The target was a type 12 methyltransferase from Methylorubrum populi, or possibly one domain of it, and the binder was a nanobody.

Target sequence: MYYNTARDDCANLNMIVDEAIPDRRSLRMLEFASGYGRMTRFLAARDDRYKMTACDIHPQAVEFVSQKLKIPAFVSNSVPEKLDISGRFDCVFTLSFFTHVPLSTWFRWLEKLWSLVDVGGLLIFTTHGHVTHQLREPNIPIVDGFGFRSGSEQHDLDQDEFGTTYSLPEFVVQQIRKLPNSRIQSFREGLWFGHQDAYCILKLPN

Starting nanobody sequence: DVQLVESGGGLVQPGGSLRLSCAASESIAKIPLMAWYRQGPGEQRELVAVIAKNGATYYADSVKGRFTISRDNAKNMVYLLMSNLRPEDTAVYYCNRMSGSPWGQGTQVTVSS

Here is the predicted structure of the unmutated complex.
Amino acid sequence: MYYNTARDDCANLNMIVDEAIPDRRSLRMLEFASGYGRMTRFLAARDDRYKMTACDIHPQAVEFVSQKLKIPAFVSNSVPEKLDISGRFDCVFTLSFFTHVPLSTWFRWLEKLWSLVDVGGLLIFTTHGHVTHQLREPNIPIVDGFGFRSGSEQHDLDQDEFGTTYSLPEFVVQQIRKLPNSRIQSFREGLWFGHQDAYCILKLPN
Amino acid sequence: DVQLVESGGGLVQPGGSLRLSCAASESIAKIPLMAWYRQGPGEQRELVAVIAKNGATYYADSVKGRFTISRDNAKNMVYLLMSNLRPEDTAVYYCNRMSGSPWGQGTQVTVSS
């Protein structure tokens, strides 16, 4: 793992947050699909900026983050509606999660993560957009801004199985349109890893 | 180095219409999202409308049904047709590729009786 890469990722996130809600301190941040805490530990080192909570599908990763890194962490769920996280957050952030989500659950995940954002708060996520598609797999078909390639290493496929997902800006904008009280705050093409797009959505009061 | 220049603002009565234009210094055909923002007196800049290169659109609730965003890739132009204008639509309007800075000078729209 690149410590330099984790630093760059944290700088990207900080820039997006600072642009959207400047001068805010002690932000309750949920990092969704945090893995073994590659970014989490560096974000938590900013005591006066973020109050970190981590969430990941793998119990071993959650155990590592909670026990070794001493950061609150919860096991997620493969079904969006069964995700049981109490409370609301000032920021919900997920890196390279929607890059794996099939069409059947894509909006359901967006809607669920959105429900965890408090008023005045942010949802920040990344996608494989035009840049990633052209760079990595230009032959994968895109229909209405969406493309998907299932995992070839698995023998028992499921309709909700994760894979490799391309969610072009035209698709993503149409999904965000369905969220209540939402406003697209920013969009950065190719910001993450030199190829993934980043979206920031602000939750407005009723 | 894409420069975006806004024009078409002015003084208009409530209920009136106005068409804003955004001229790009380079081709916009491959720019995935183009947008209009506005900033009223003492307010934060806010998103008004978005258009994707395939024609898909997004509108803020406050302007939905009254404003129409369009793009003409051949002319490198983005437009905002504003209808049924209200005093609360008074603002400086900005065109942007949703990247944030840099911002243009904008074009002033004033809706006053």

Residues are numbered sequentially along each chain, not by an antibody scheme. Everything said here about structure and binding came from computation, and nothing was measured.

The target site centred on a helix bearing Pro169, Glu170, Val173, Gln174 and Arg177, beside a strand running from Ser182 to Arg188, with His130 and Glu189 nearby. In the starting model, the binder's CDR1 residues Pro32 and Leu33 lay around target Pro169 and Phe187. CDR2 followed the helix, framework Glu46 formed a salt bridge with target Arg183, and Met98 of CDR3 met the strand. Each new design was made from, and compared with, the best so far, called the working design.

The Y58H substitution was predicted to reduce binding sharply. In CDR2, Tyr58 had rested against target Val173, Arg177 and Ile184 and hydrogen-bonded to the backbone of Ser182. The histidine variant could not be placed reliably on the target. Its shorter ring probably could not both cover that surface and reach the strand, and the tyrosine was kept.

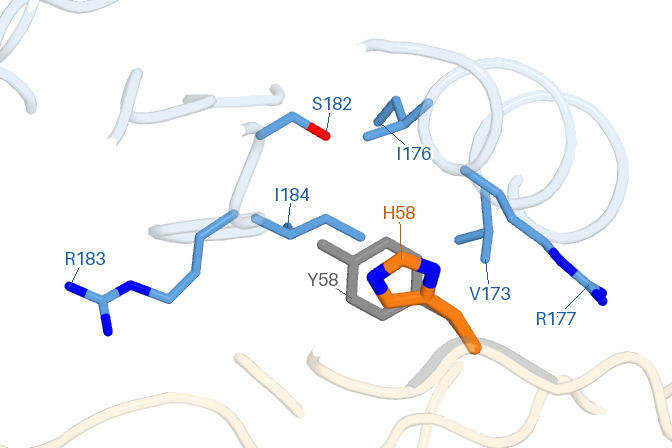
Y58H overlaid on the earlier pose, with the old side chain gray, the new one orange and target residues, including Arg177, Ser182 and Ile184, blue. Throughout, dashed lines are the polar contacts of just the one model drawn; the text counts only contacts that most of the models share.

In terms of predicted binding, the T57Y design was improved. The backbone of CDR2 residue Thr57 had hydrogen-bonded to target Gln174 and Arg177. Tyr57 retained only the bond to Arg177, but also lay against that residue. An aromatic ring suits the flat, charged end of an arginine, which may explain the gain. This became the working design.

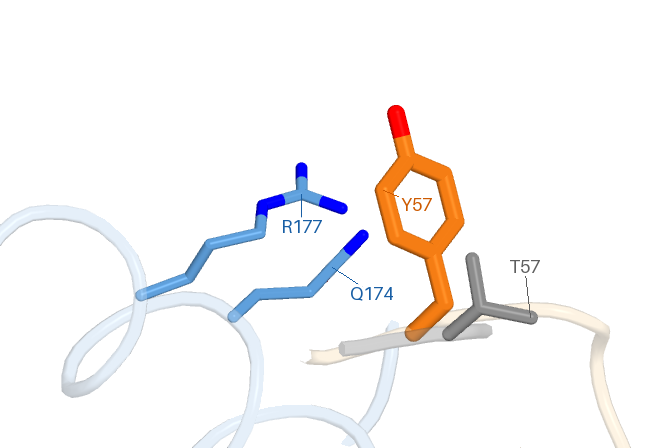
T57Y with target Gln174 and Arg177.

Given P32S, predicted binding rose. Pro32 of CDR1 had been touching target His130 and Pro169 in the working design. Serine stayed against Pro169 and formed a hydrogen bond to Glu189. A small hydroxyl group seemed to suit this polar edge of the site better than a proline ring, which cannot donate such a bond. The substitution was carried forward.

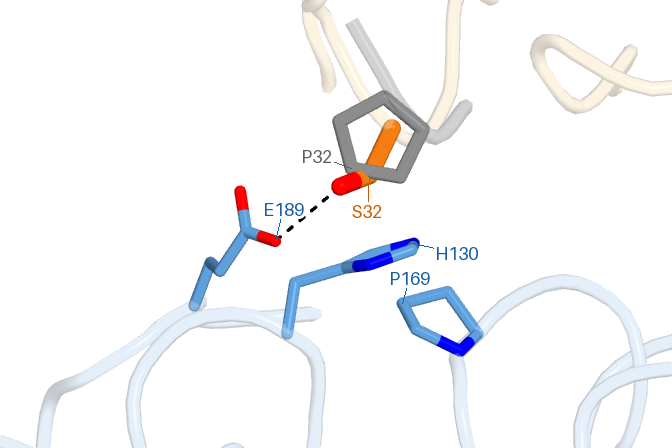
P32S with target His130, Pro169 and Glu189.

With A56I in place, modelled binding fell steeply. Isoleucine touched the same target residues, Glu170 and Gln174, as the CDR2 alanine it replaced, while neighbouring Tyr57 no longer lay against Arg177. The branched side chain apparently found no new partner on this polar stretch of helix and may have disturbed the loop. Ala56 was retained.

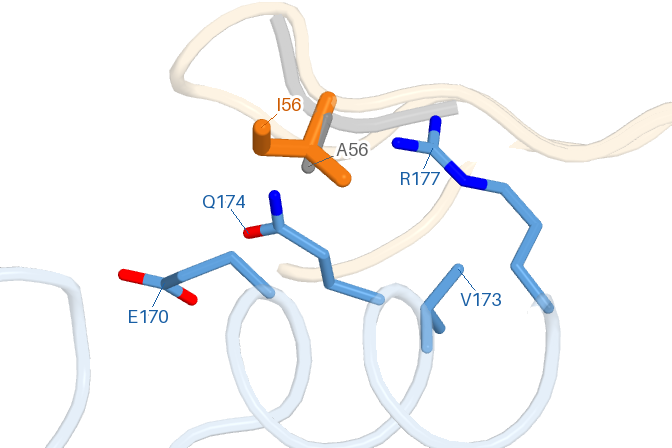
A56I with target Glu170, Val173, Gln174 and Arg177.

The L33F+A56V design was expected to bind far more weakly. Binder Leu33 had occupied a hydrophobic patch formed by target Pro169, Val173 and Phe187, and Ala56 had sat against Glu170 and Gln174. The variant's position on the target was uncertain. Both substitutions added bulk at existing contacts, so either could have been responsible, and neither was kept.

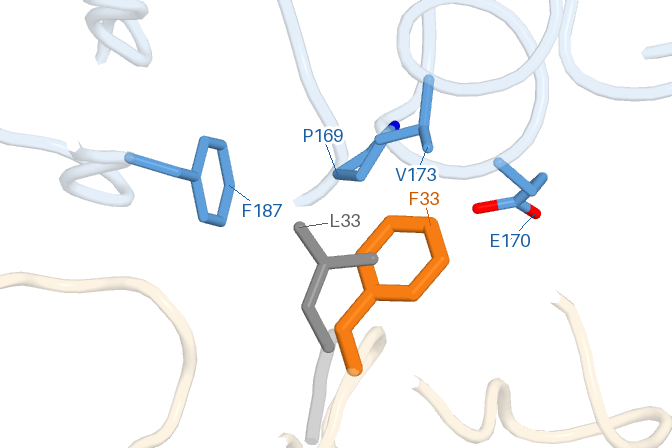
L33F with target Pro169, Glu170, Val173 and Phe187.

Predicted binding was severely impaired in the A52V design. Ala52 of CDR2 had touched target Glu170, whereas valine gave no dependable model of the complex. Two extra methyl groups may have been more than the space beside the helix allowed, and the alanine stayed.

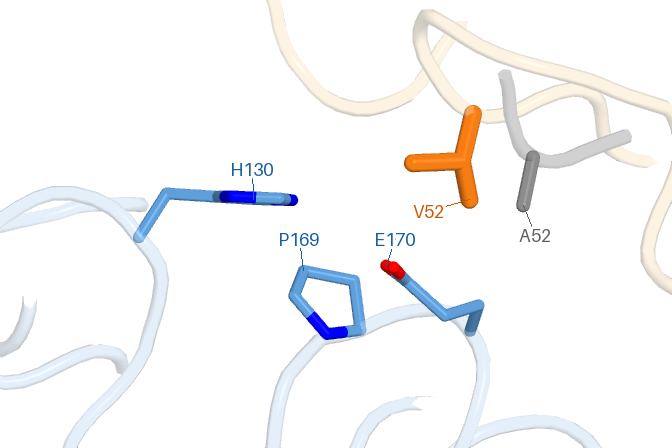
A52V with target His130, Pro169 and Glu170.

Given A56G+Y57L, computed binding dropped heavily. The pair removed the binder's methyl group beside target Glu170 and Gln174 and its aromatic ring against Arg177, and no trustworthy arrangement emerged. Glycine may have loosened CDR2, and leucine offers arginine no aromatic face, but these effects could not be separated. The design was set aside.

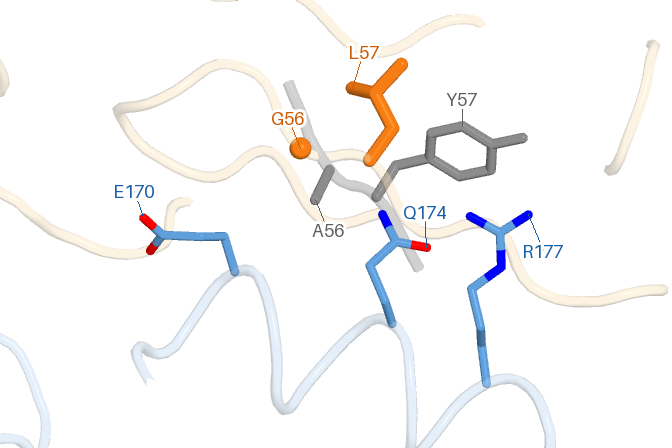
A56G+Y57L with target Glu170, Gln174 and Arg177.

With L33F alone, predicted binding fell a long way. Leucine's contacts with target Pro169, Val173 and Phe187 gave way to an unresolved binding mode. Phenylalanine is also hydrophobic, so the likely difficulty was fitting a larger, rigid ring into the patch. This substitution could by itself have accounted for the result of L33F+A56V, and Leu33 remained.

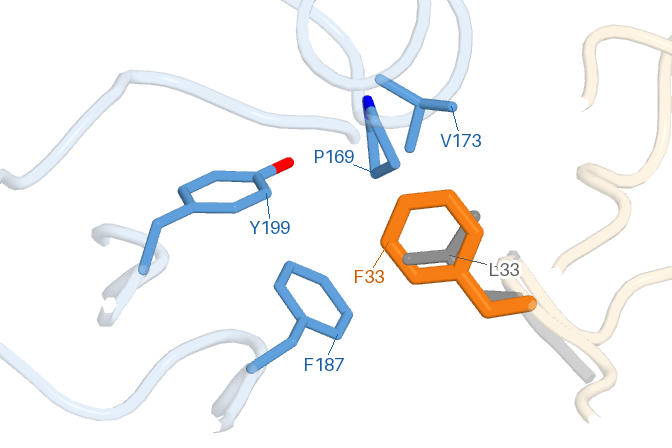
L33F with target Pro169, Val173, Phe187 and Tyr199.

The L33F+Y57N substitutions greatly reduced predicted binding. Besides changing the binder's contact with the hydrophobic patch, they exchanged the ring against target Arg177 for a short amide. The complex could not be modelled with confidence. Since L33F was already damaging alone, little could be learned about asparagine, and neither change was adopted.

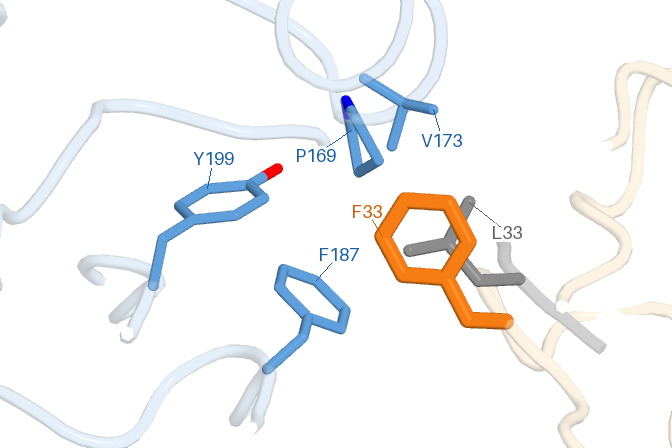
L33F with target Pro169, Val173, Phe187 and Tyr199.

For K30S+M98Q, predicted binding was improved. Position 30 in CDR1 had no persistent target contact as either lysine or serine. In CDR3, Met98 had been resting on target Phe187; glutamine kept that contact, reached Arg188 and hydrogen-bonded to the backbone of Glu189. Binder Ser99 now touched Ser186 and formed a backbone-to-backbone hydrogen bond with Phe187. Elsewhere, binder Ser32 gained a hydrogen bond to His130, while Lys53 lost its contact with that histidine.

Glutamine has roughly the reach of methionine but ends in an amide, which plausibly helped CDR3 settle along the target strand. Neither substitution was tested alone, however, so the gain belonged to the pair. Both entered the working design.

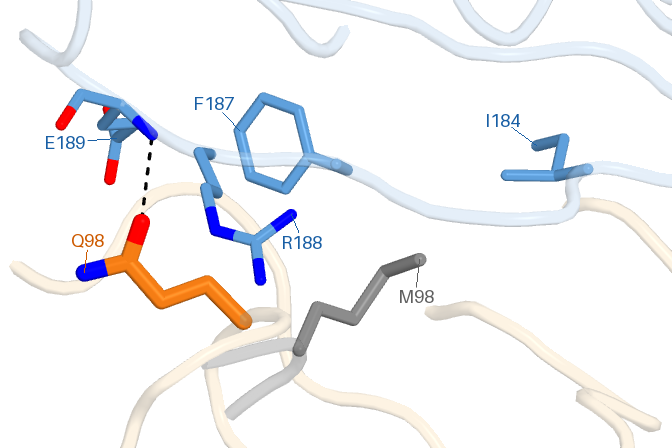
M98Q with target Ile184, Phe187, Arg188 and Glu189.

Given L33F+Y58D, expected binding dropped markedly. In the working design, Leu33 still covered the hydrophobic patch, while Tyr58 lay against target Arg177 and Ile184 and hydrogen-bonded to the backbones of Ser182 and Ile184. Altering both binder residues left no credible docked structure. The loss could not be divided between them, and the design was discarded.

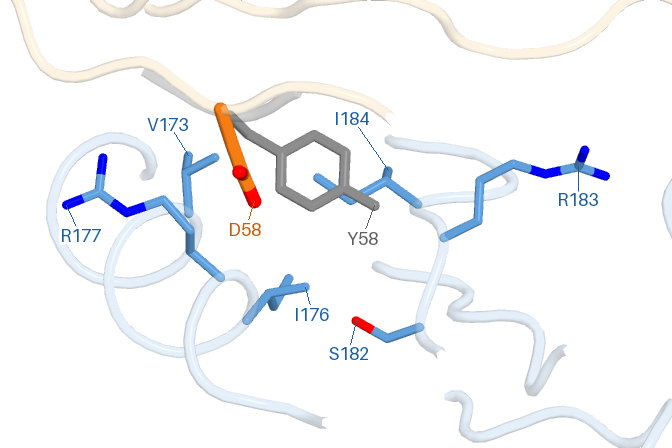
Y58D overlaid on the earlier pose, with target residues including Arg177, Ser182 and Ile184.

With Y57T+Y58D in place, predicted binding fell drastically. The adjacent CDR2 tyrosines had both contacted target Arg177, and Tyr58 had also linked the loop to the strand. Without them, the binder's placement was doubtful. A possible attraction between aspartate and arginine seemed insufficient to replace the two rings, and both tyrosines were retained.

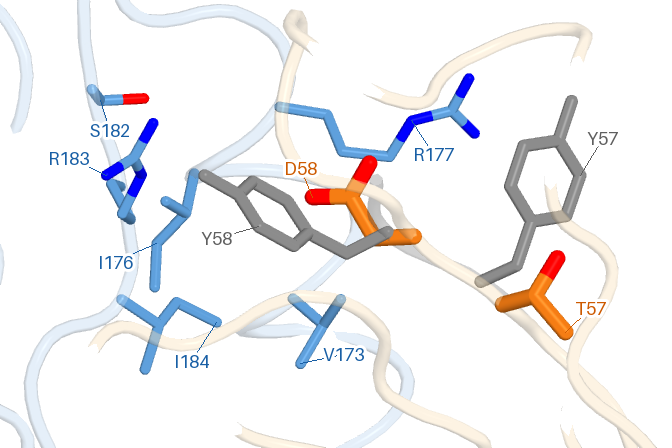
Y57T+Y58D with target residues including Val173, Arg177, Ser182 and Ile184.

The L33F substitution, now made in the design carrying Ser30 and Gln98, again cut predicted binding sharply. Where leucine had met target Pro169, Val173 and Phe187, phenylalanine yielded no well-defined complex. The added CDR3 contacts evidently did not compensate for what was probably a poor fit, so leucine was kept.

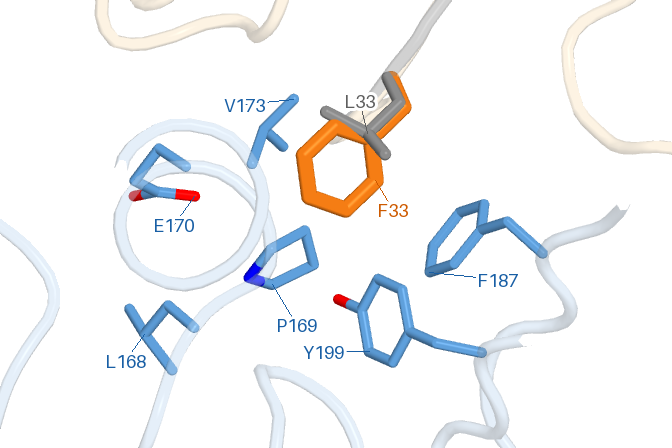
L33F overlaid on the earlier pose, with target residues including Pro169, Val173 and Phe187.

In the S32R+R97K design, modelled binding was badly impaired. Binder Ser32 had hydrogen-bonded to target His130 and Glu189 and touched Pro169, whereas Arg97 of CDR3 had only grazed Phe187 and Glu189. No reliable interface was obtained. Arginine may have been too long for the serine's place, despite the nearby glutamate, but a role for R97K could not be excluded. Both were dropped.

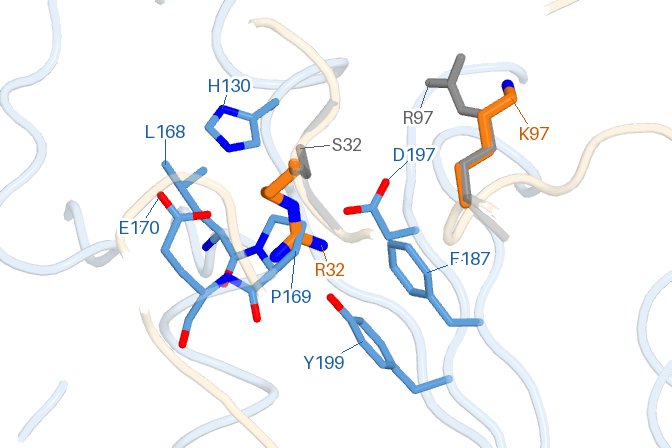
S32R+R97K overlaid on the earlier pose, with target residues including His130, Pro169 and Phe187.

Given A52V in the updated working design, predicted binding again dropped steeply. This time the complex could be interpreted: valine touched target Pro169 and Val173 as well as alanine's partner, Glu170. However, binder Ser32 lost its hydrogen bond to His130, Leu33 lost contact with Val173, and Gln98 with Arg188. The larger side chain seemed to act as a wedge, gaining local contact at the expense of the wider interface. Ala52 remained.

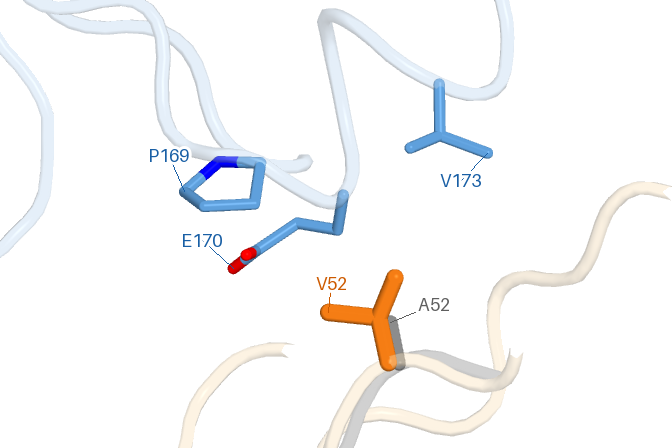
A52V with target Pro169, Glu170 and Val173.

With Y58D alone, computed binding fell severely. The tyrosine had spanned target Arg177 and Ile184 and bonded to the strand backbone; the aspartate variant had no convincing bound position. A short carboxylate is poorly suited to covering isoleucine or bonding to backbone carbonyls. As with histidine, the loss suggested that the full reach of tyrosine mattered, and it was kept.

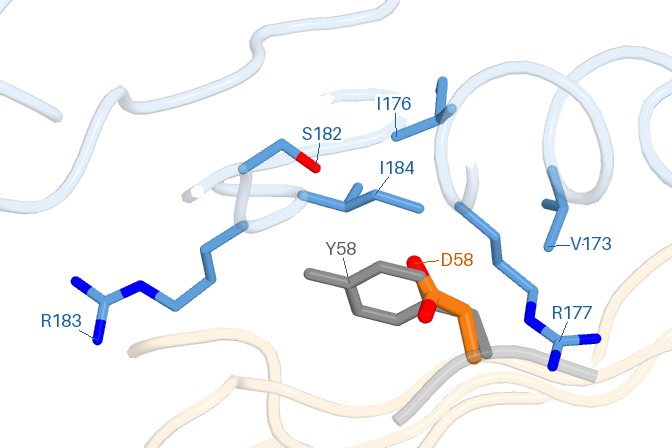
Y58D with target residues including Arg177, Ser182 and Ile184.

The Y57T substitution, which restored the starting residue, strongly reduced predicted binding. It removed the ring that lay against target Arg177, and the binder could no longer be positioned with assurance. The direction agreed with the earlier gain from T57Y, but the contacts did not explain the severity, since threonine had been tolerated in the starting design. Tyr57 was retained.

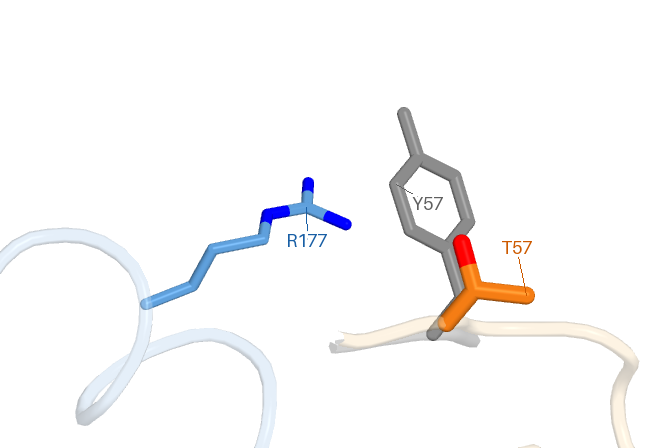
Y57T overlaid on the earlier pose, with target Arg177.

Predicted binding of the Y57P design was greatly impaired. Tyr57 had both lain against target Arg177 and bonded to it through its backbone, whereas the proline variant gave only an uncertain complex. Like threonine, proline lacks an aromatic face, and its constrained backbone may also have distorted CDR2. The working design was unchanged.

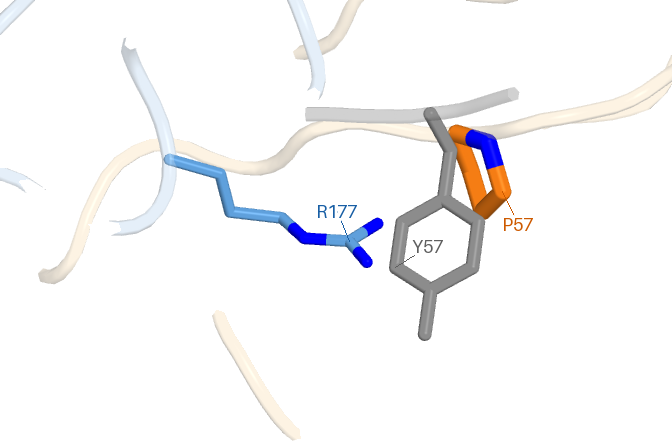
Y57P overlaid on the earlier pose, with target Arg177.

The best design overall was therefore K30S+P32S+T57Y+M98Q. Its interface was modelled with confidence, and it was predicted to bind far better than the starting nanobody.

Final nanobody sequence: DVQLVESGGGLVQPGGSLRLSCAASESIASISLMAWYRQGPGEQRELVAVIAKNGAYYYADSVKGRFTISRDNAKNMVYLLMSNLRPEDTAVYYCNRQSGSPWGQGTQVTVSS

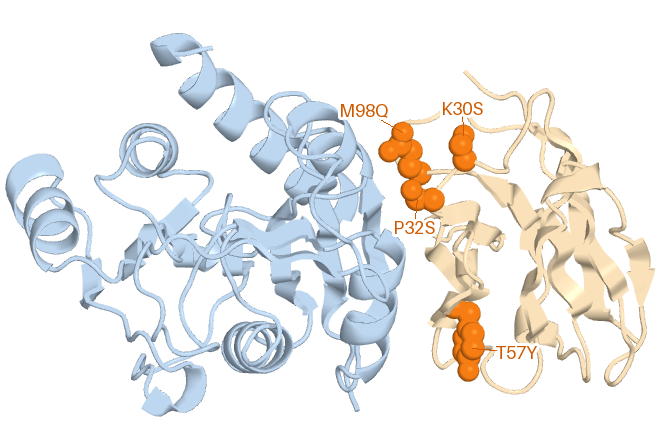
The whole final complex, with the target pale blue, the binder pale orange and side chains that differ from the start shown as orange spheres.

Taken together, the predictions favored a binder that fitted closely against the target helix and hydrogen-bonded along the neighbouring strand. They favored leucine at binder position 33 for the patch of Pro169, Val173 and Phe187, and tyrosines at both 57 and 58, the first against Arg177 and the second bridging Arg177 to the strand at Ser182 and Ile184. At the polar edge, they favored a small serine at 32 for His130 and Glu189. Glutamine at 98, introduced together with serine at 30, engaged target residues Phe187 to Glu189 alongside binder Ser99. Framework Glu46 and Leu47 contacted Arg183 and Ile184 in both the starting and final models, but were never varied.

The predictions argued against added bulk where the binder met the helix: alanine was preferred to valine at 52 and to isoleucine at 56, and leucine to phenylalanine at 33. They also disfavored replacing Tyr57 with threonine or proline, or Tyr58 with histidine or aspartate. In these models, the target called for small side chains beside Glu170, a well-fitted aliphatic one on its hydrophobic patch, aromatic rings around Arg177 and hydrogen-bonding groups near Glu189.